Mutations in an antibody Fv against a Streptomycetaceae protein-tyrosine-phosphatase

Target, a protein-tyrosine-phosphatase from Streptomycetaceae: MSVSRYRVCFVCTGNICRSPMAESVFRRALADRGLDGRVVVASAGTGGWHTGEPADPRATAALLAAGYDAGHTARQFRVDWFGRYDLVVALDRGHQRQLLRMAPTDQDILKIRLLRSFDPAAGPDGPDGPDVDVPDPYYGPDSGFEECLELIEAAMPGLLEAVAEQLGEPLAEKDPTP

Starting Fv, with heavy (HC) and light (LC) chains each numbered sequentially: VH: EVQLQESGPSLVKPSQTLSLTCSVTGDSVSVNLWSWIRKFPGNKLEYMGYIFFDGTRYYHPSLKSRISITRDTSKNQYYLQLNSVTTEDTATYYCARFVEDYWGQGTSVTVSS VL: DIVLTQSPATLSVTPGDSVSLSCRASQSVDNVLHWYQQKSHESPRLLIKYANQLESGIPSRFSGSGSGTDFTLSINSVETEDFGMYFCQQDYSSPVTFGGGTKLEIK

Here is the predicted structure of the unmutated complex.
Amino acid sequence: MSVSRYRVCFVCTGNICRSPMAESVFRRALADRGLDGRVVVASAGTGGWHTGEPADPRATAALLAAGYDAGHTARQFRVDWFGRYDLVVALDRGHQRQLLRMAPTDQDILKIRLLRSFDPAAGPDGPDGPDVDVPDPYYGPDSGFEECLELIEAAMPGLLEAVAEQLGEPLAEKDPTP
Amino acid sequence: EVQLQESGPSLVKPSQTLSLTCSVTGDSVSVNLWSWIRKFPGNKLEYMGYIFFDGTRYYHPSLKSRISITRDTSKNQYYLQLNSVTTEDTATYYCARFVEDYWGQGTSVTVSS
Amino acid sequence: DIVLTQSPATLSVTPGDSVSLSCRASQSVDNVLHWYQQKSHESPRLLIKYANQLESGIPSRFSGSGSGTDFTLSINSVETEDFGMYFCQQDYSSPVTFGGGTKLEIK
Repeated sequence: MSVSRYRVCFVCTGNICRSPMAESVFRRALADRGLDGRVVVASAGTGGWHTGEPADPRATAALLAAGYDAGHTARQFRVDWFGRYDLVVALDRGHQRQLLRMAPTDQDILKIRLLRSFDPAAGPDGPDGPDVDVPDPYYGPDSGFEECLELIEAAMPGLLEAVAEQLGEPLAEKDPTP
Repeated sequence: EVQLQESGPSLVKPSQTLSLTCSVTGDSVSVNLWSWIRKFPGNKLEYMGYIFFDGTRYYHPSLKSRISITRDTSKNQYYLQLNSVTTEDTATYYCARFVEDYWGQGTSVTVSS
Repeated sequence: DIVLTQSPATLSVTPGDSVSLSCRASQSVDNVLHWYQQKSHESPRLLIKYANQLESGIPSRFSGSGSGTDFTLSINSVETEDFGMYFCQQDYSSPVTFGGGTKLEIK
């Protein structure tokens, strides 16, 4: 018997930097909680010119240095993919806006979430204010990829909690005593 | 059908706060993306910012230190607050829904002593 | 910031003429370029999205073309109701920006 799986797609521009990193980080977060059999994780780009390519070597290096899997093949997000995923996670507000214009229905719009909206330190009510983008590291120094990874990692506990709630699987609380 | 209507003062003194309301009918401010746009004398448009249904905001970098966009889902309204205005903030202010691009009729605001 | 430069600033025509309005981006916006019309005493309204997709309810005499940095709005056989301002907009990259506009006026 098949078990219905919750389906998550991360979206950035080229699908070689930010969204592959988010995909790898979230897949490991799910595996650490024993949820990897219940959740499908993918990523895509708003553009298609990197389709078929692996992640950017700098993104690969940042992932491997932090102990993540870095395997990836770039894809372009298409409008019918709103039917394939339950949650479509934008890496920045430019991606958010492009997905919003692409979405055919209100139900599809409700699938679009900004990644850093899951980070409790981000957002208009958070200590860091309203800046919730994961900045594009492509044109910057290599240290920008490490900073990108840190921002992605910071959003994962909140994202994991939200997905677990959708599955009816609240996260295990930390043991109060040994 | 979706309709948007701006309301608020037409005259504000320099250094004060400009506060505008957008009232929405035919759609919910808890869904979609809701924005503020202004048109200066000389027909220059500026996209000021928005609030998205998930609570995330976008503010134009030049306004970031003095703009706030909020909503009240029980009244089906969203709001613009622009602090510390100067005469350069004199404009026609529009509320708009981003995806379908429905616009209010606009409200003219003059910043003057 | 991506700067959108519209030309000409003003275009004077007689009803029945066909016209083209130009929008040039300072860097590529792919096809994420939209066109708005604002008639006198009205709010802006969307005409064309994604460079060439005609919005529902907009007359077929309007069309759009281009990609990357160079975009054109065309009006085949201008009607009296078409006079007003035309703006291009990109939302490919933050910040969202508009062009300076082209005024279409009666000759």

All structures and binding effects described here, however plausible, are computed predictions rather than measurements.

(1) With HC Phe52Asn + HC Tyr58Thr installed, the Fv is predicted to be a far inferior binder. HC Phe52 originally rests against target Gln96, Leu100 and Ile112, and HC Tyr58 against target Arg93. The variant cannot be placed reliably on the target. Small polar side chains probably fail to replace the aromatic packing, though the two mutations cannot be judged separately.

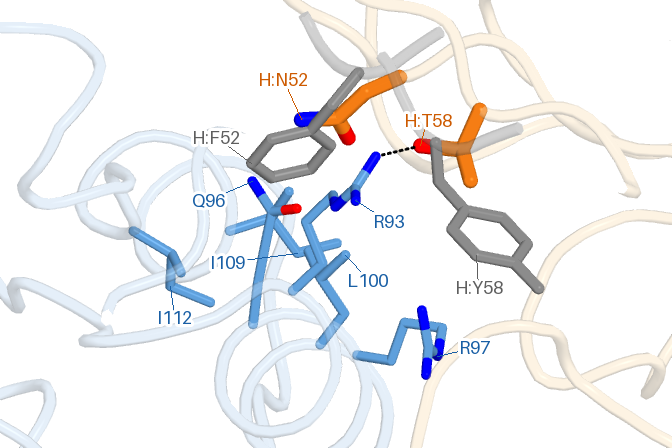
HC Phe52Asn + HC Tyr58Thr near target Arg93, Gln96, Leu100 and Ile112, with old side chains gray, new ones orange and target residues blue. The close-ups each come from a single predicted structure, whose polar contacts are dashed; the text goes by what most predictions agree on, which may be fewer bonds.

(2) Once HC Phe53Leu + LC Tyr92Trp is made, the Fv is expected to grip the target about as tightly as the working design, still the starting sequence. HC Leu53 keeps target Ile109 and Leu110 but gives up Ile112 and Arg113. LC Trp92 settles against target Thr13, and HC Glu100 gains a salt bridge to target Arg101. Gains and losses may cancel, and neither mutation is kept.

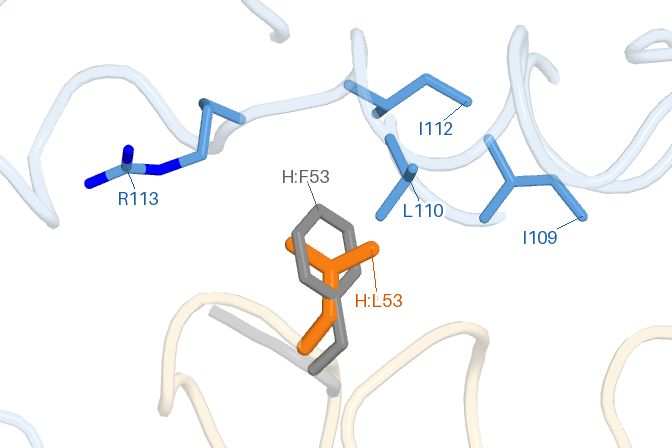
HC Phe53Leu beside target Ile109, Leu110, Ile112 and Arg113.

(3) The computed outcome of LC Tyr92Lys + LC Val96Ile for target engagement is essentially no change. LC position 92 only grazes the target with either side chain, and LC Ile96 lies against target Arg97 as valine does. The pair is not adopted.

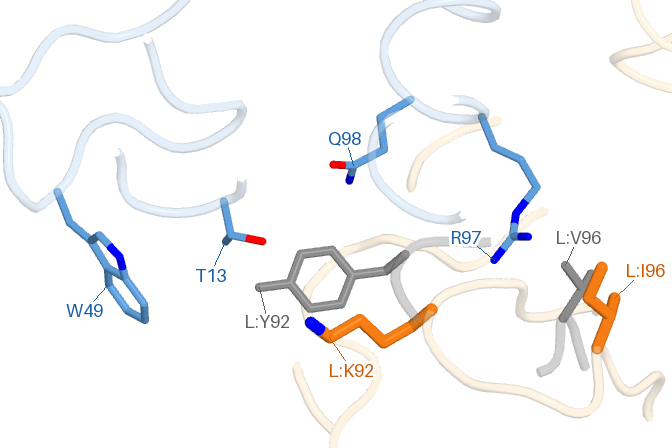
LC Tyr92Lys + LC Val96Ile with target Thr13, Trp49, Arg97 and Gln98.

(4) Swapping in LC His34Asp + LC Val96Ile leaves the Fv a stronger predicted binder. The hydrogen bond and packing between LC His34 and target Arg101 give way to a salt bridge, and LC Asp91 gains another with target Arg97. LC Ile96 keeps valine's contact, so charge pairing with the helical Arg101 is the likelier cause, although it is not isolated. Both mutations enter the working design.

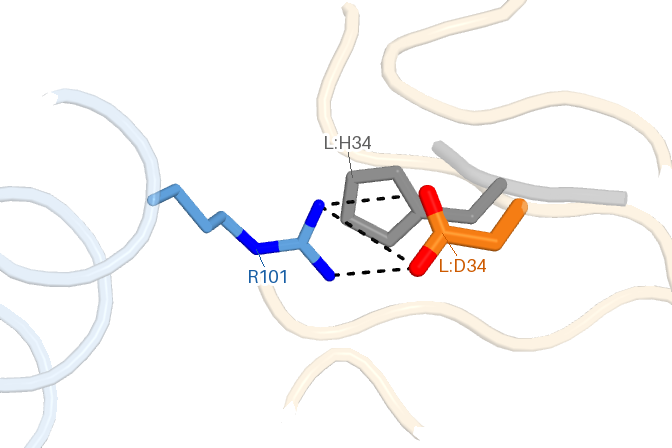
LC His34Asp beside target Arg101.

(5) When HC Phe52Trp is applied, binding is expected to weaken. The indole keeps the phenyl ring's partners and adds target Ile109, but nearby hydrogen bonds disappear, from HC Asp54 to the target Leu114 backbone and from HC Thr56 to target Gln96. The larger ring may displace its own loop, and phenylalanine stays.

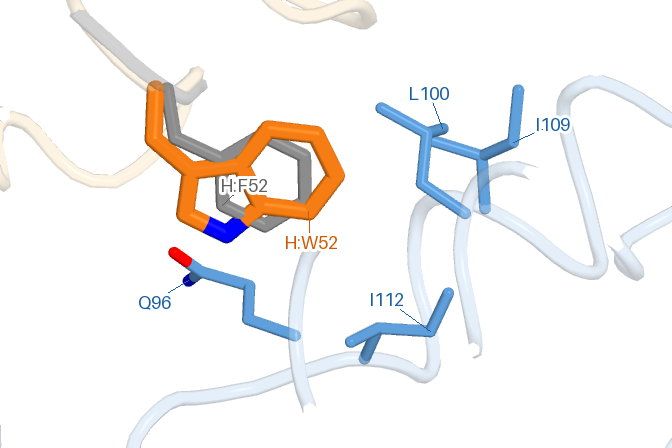
HC Phe52Trp among target Gln96, Leu100, Ile109 and Ile112.

(6) With HC Phe98Glu in place, modelled binding is far weaker than for the working design. HC Phe98 lies across target Arg97, Leu100 and Arg101, and the variant yields no dependable bound structure. Despite the two arginines, this spot appears to need a ring that covers the leucine and their aliphatic stems.

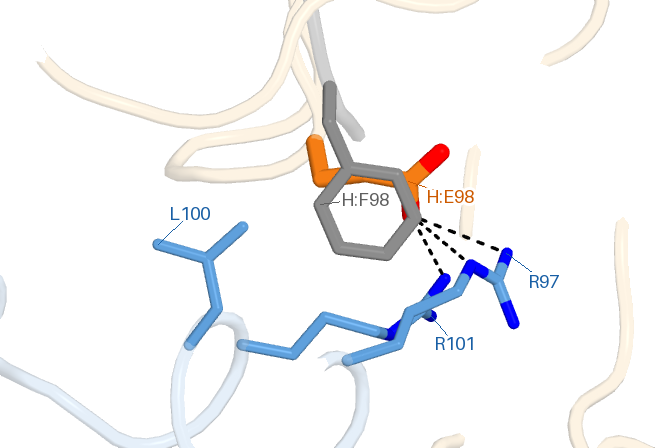
HC Phe98Glu with target Arg97, Leu100 and Arg101.

(7) With HC Tyr50Phe installed, the Fv proves a much inferior binder in the prediction. The ring still leans on target Arg97, but the hydrogen bonds to target Gln96 and Arg97 are gone. Because only the hydroxyl is removed, those bonds probably matter greatly.

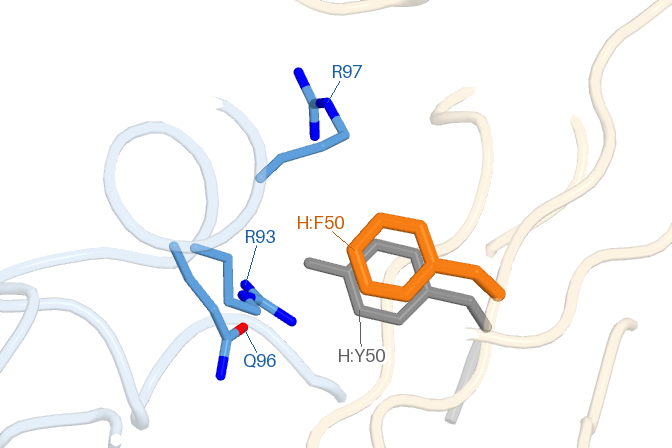
HC Tyr50Phe near target Arg93, Gln96 and Arg97.

(8) Once LC Val32Ser + LC Asp34His is made, the predicted grip is looser than that of the working design. LC Ser32 loses valine's marginal contact with target Gln98 and Arg101, while LC His34 trades the Arg101 salt bridge for a hydrogen bond and packing. This supports the value of LC Asp34, which is retained, though the serine may share responsibility.

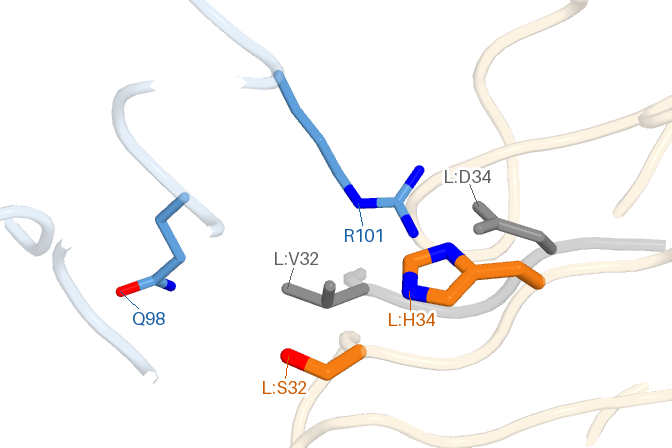
LC Val32Ser + LC Asp34His beside target Gln98 and Arg101.

(9) The modelled outcome of HC Phe98Leu + LC Tyr50Gln for engagement is a large loss. HC Leu98 reaches target Arg97 and Leu100 but no longer Arg101. LC Gln50 keeps neither the tyrosine's hydrogen bond to target Gln98 nor its contact with Arg101. Stripping two rings from around that arginine plausibly explains the result.

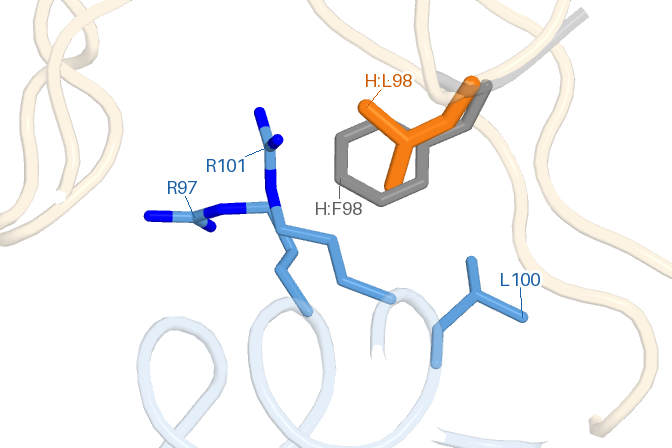
HC Phe98Leu with target Arg97, Leu100 and Arg101.

(10) Swapping in HC Glu100Ser + LC Ser93Gly is predicted to make the Fv a stronger binder. HC position 100 has no lasting target contact before or after. LC Gly93, unlike the serine, forms a backbone hydrogen bond to target Arg97, and LC Asp91 exchanges its Arg97 salt bridge for a backbone hydrogen bond. Glycine's flexibility may let the loop turn toward the arginine, but neither mutation is tested alone. Both are carried forward.

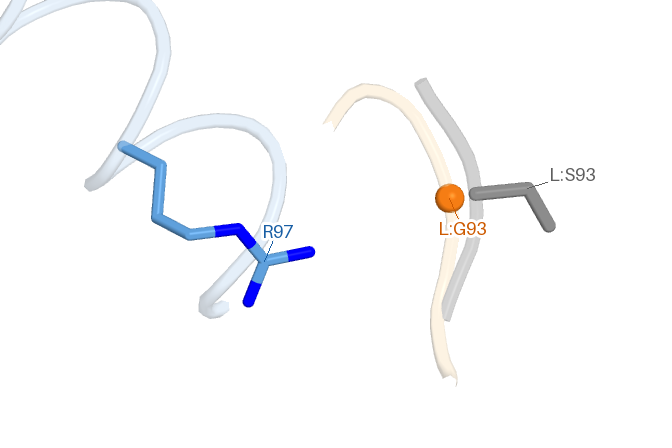
LC Ser93Gly beside target Arg97.

(11) When HC Phe98Leu is applied alone, the computed hold on the target weakens. In this background, leucine makes no stable contact where phenylalanine spans target Arg97, Leu100 and Arg101. Hydrophobicity alone seems insufficient, which together with the glutamate result points to a need for a broad, flat ring.

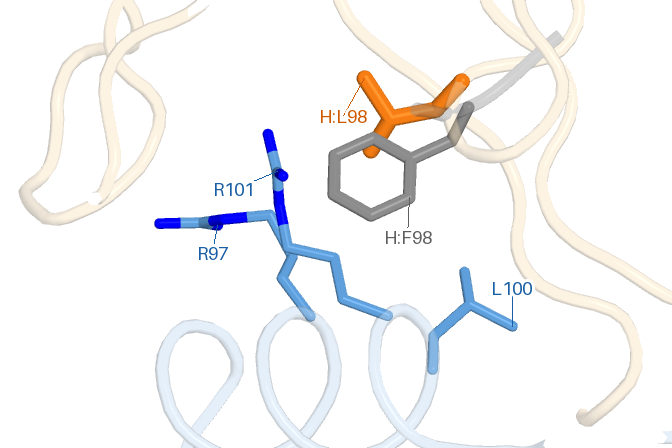
HC Phe98Leu near target Arg97, Leu100 and Arg101.

(12) With HC Tyr50Gln in place, predicted binding is far weaker than for the working design. The tyrosine both rests on and hydrogen-bonds to target Arg97, whereas the variant has no reliable binding geometry. Since phenylalanine also fares badly, the position appears to require ring and hydroxyl together.

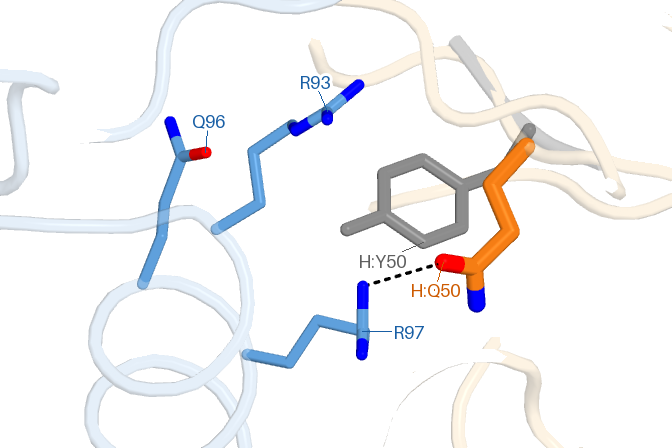
HC Tyr50Gln with target Arg93, Gln96 and Arg97.

(13) With HC Ser30Arg installed, the Fv is modelled as an equivalent binder. Either side chain only brushes target Leu110, so this peripheral position probably has little to offer the added charge. Serine stays.

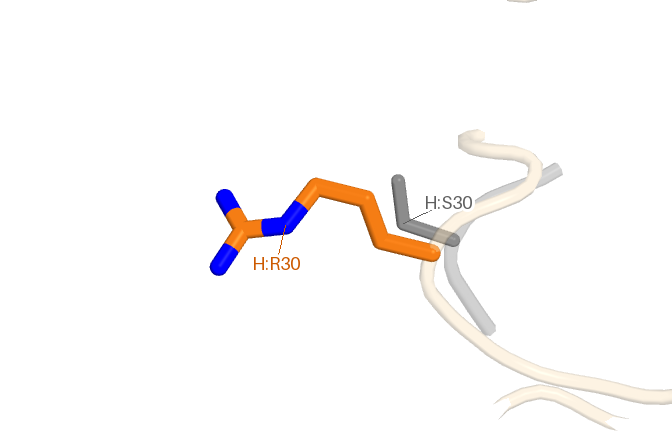
HC Ser30Arg, with no target residue close enough to be drawn.

(14) Once HC Phe53His is made, the Fv is expected to grip more tightly than the working design. Histidine preserves the packing against target Ile109 and Leu110 and adds hydrogen bonds to the backbone of target Ile109 and Ile112. A polar ring apparently suits this patch, where accessible main chain adjoins hydrophobic side chains. Framework residue HC Lys64 also gains contact with target Asp131. The mutation is kept.

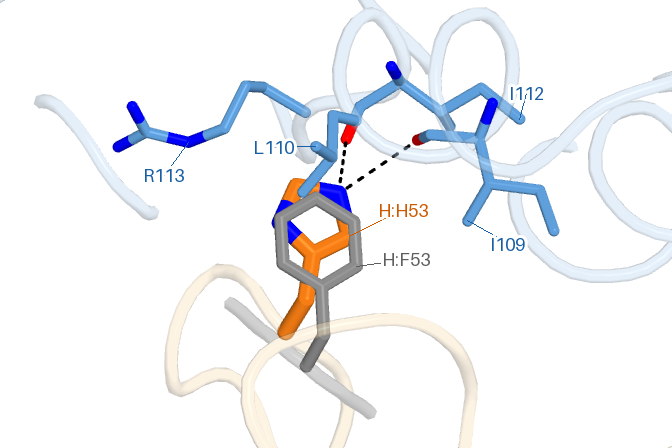
HC Phe53His beside target Ile109, Leu110, Ile112 and Arg113.

(15) The predicted outcome of HC Leu33Val for engagement is a loss. Both residues touch target Leu100, so the local contacts do not explain it. Farther away, HC Lys64 loses its packing and salt bridge with target Asp131 while HC Asp54 gains a salt bridge to target Arg113, which may reflect a shift in how the Fv sits.

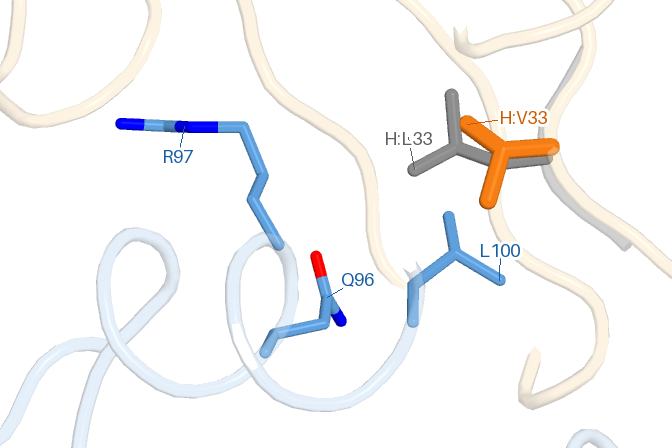
HC Leu33Val near target Gln96, Arg97 and Leu100.

(16) Swapping in HC Phe52Tyr + HC Tyr59Gln leaves a weaker binder in the model. HC Tyr52 keeps the ring's contacts and adds hydrogen bonds to the backbone of target Ile109 and Ile112. However, HC Gln59 loses the tyrosine's contact with target Pro130, and HC Lys64 parts from target Asp131. Releasing that target loop may outweigh the new bonds, though either mutation could be responsible.

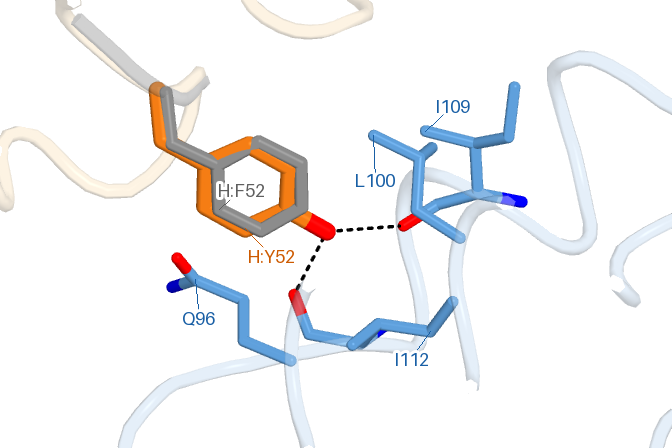
HC Phe52Tyr among target Gln96, Leu100, Ile109 and Ile112.

(17) When HC Ser30Asp + LC Ser94Arg is applied, binding is predicted to weaken sharply. HC position 30 still only skims target Leu110. LC Ser94 lightly touches target Arg97, whereas LC Arg94 brings positive charge close to both target Arg93 and Arg97. Repulsion is the likely cause, although it is not isolated and the HC Lys64 salt bridge to target Asp131 is also lost. The pair is discarded.

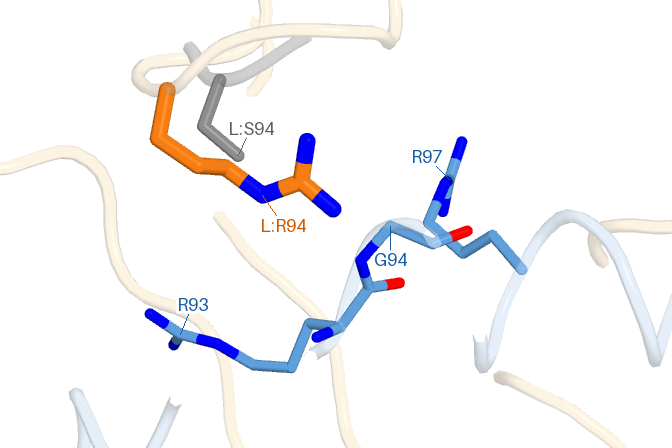
LC Ser94Arg near target Arg93, Gly94 and Arg97.

The best design carries HC Phe53His + HC Glu100Ser + LC His34Asp + LC Ser93Gly + LC Val96Ile. It is predicted to bind far better than the starting Fv, and its interface is modelled with confidence.

Final sequence: VH: EVQLQESGPSLVKPSQTLSLTCSVTGDSVSVNLWSWIRKFPGNKLEYMGYIFHDGTRYYHPSLKSRISITRDTSKNQYYLQLNSVTTEDTATYYCARFVSDYWGQGTSVTVSS VL: DIVLTQSPATLSVTPGDSVSLSCRASQSVDNVLDWYQQKSHESPRLLIKYANQLESGIPSRFSGSGSGTDFTLSINSVETEDFGMYFCQQDYGSPITFGGGTKLEIK

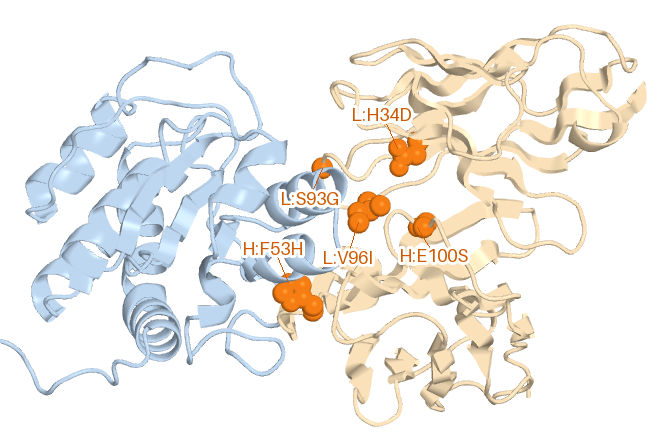
The whole final complex, with the target pale blue, the binder pale orange and side chains that differ from the start as orange spheres.

The predictions favor a binder that surrounds the helical target residues Gln96, Arg97, Leu100 and Arg101 with aromatic rings and well-placed acids. HC position 50 needs tyrosine's ring and hydroxyl, while HC positions 52 and 98 do best with phenylalanine among the residues tried, and HC position 33 with leucine rather than valine. Target Arg101 is best met by LC Asp34 and LC Asp91, with LC Tyr50 alongside, and target Arg97 by LC backbone hydrogen bonding, which LC Gly93 may assist. Beside the helix, the models favor histidine at HC position 53 to combine packing with bonds to the target backbone. They also appear to favor keeping HC Tyr59 and HC Lys64 against target Pro130 and Asp131.

The predictions disfavor replacing the central rings with smaller or charged side chains, enlarging HC position 52 to tryptophan and, probably, placing positive charge near target Arg93 and Arg97. The changes tried at HC position 30 and LC position 92, both at the edge of the interface, show no predicted benefit.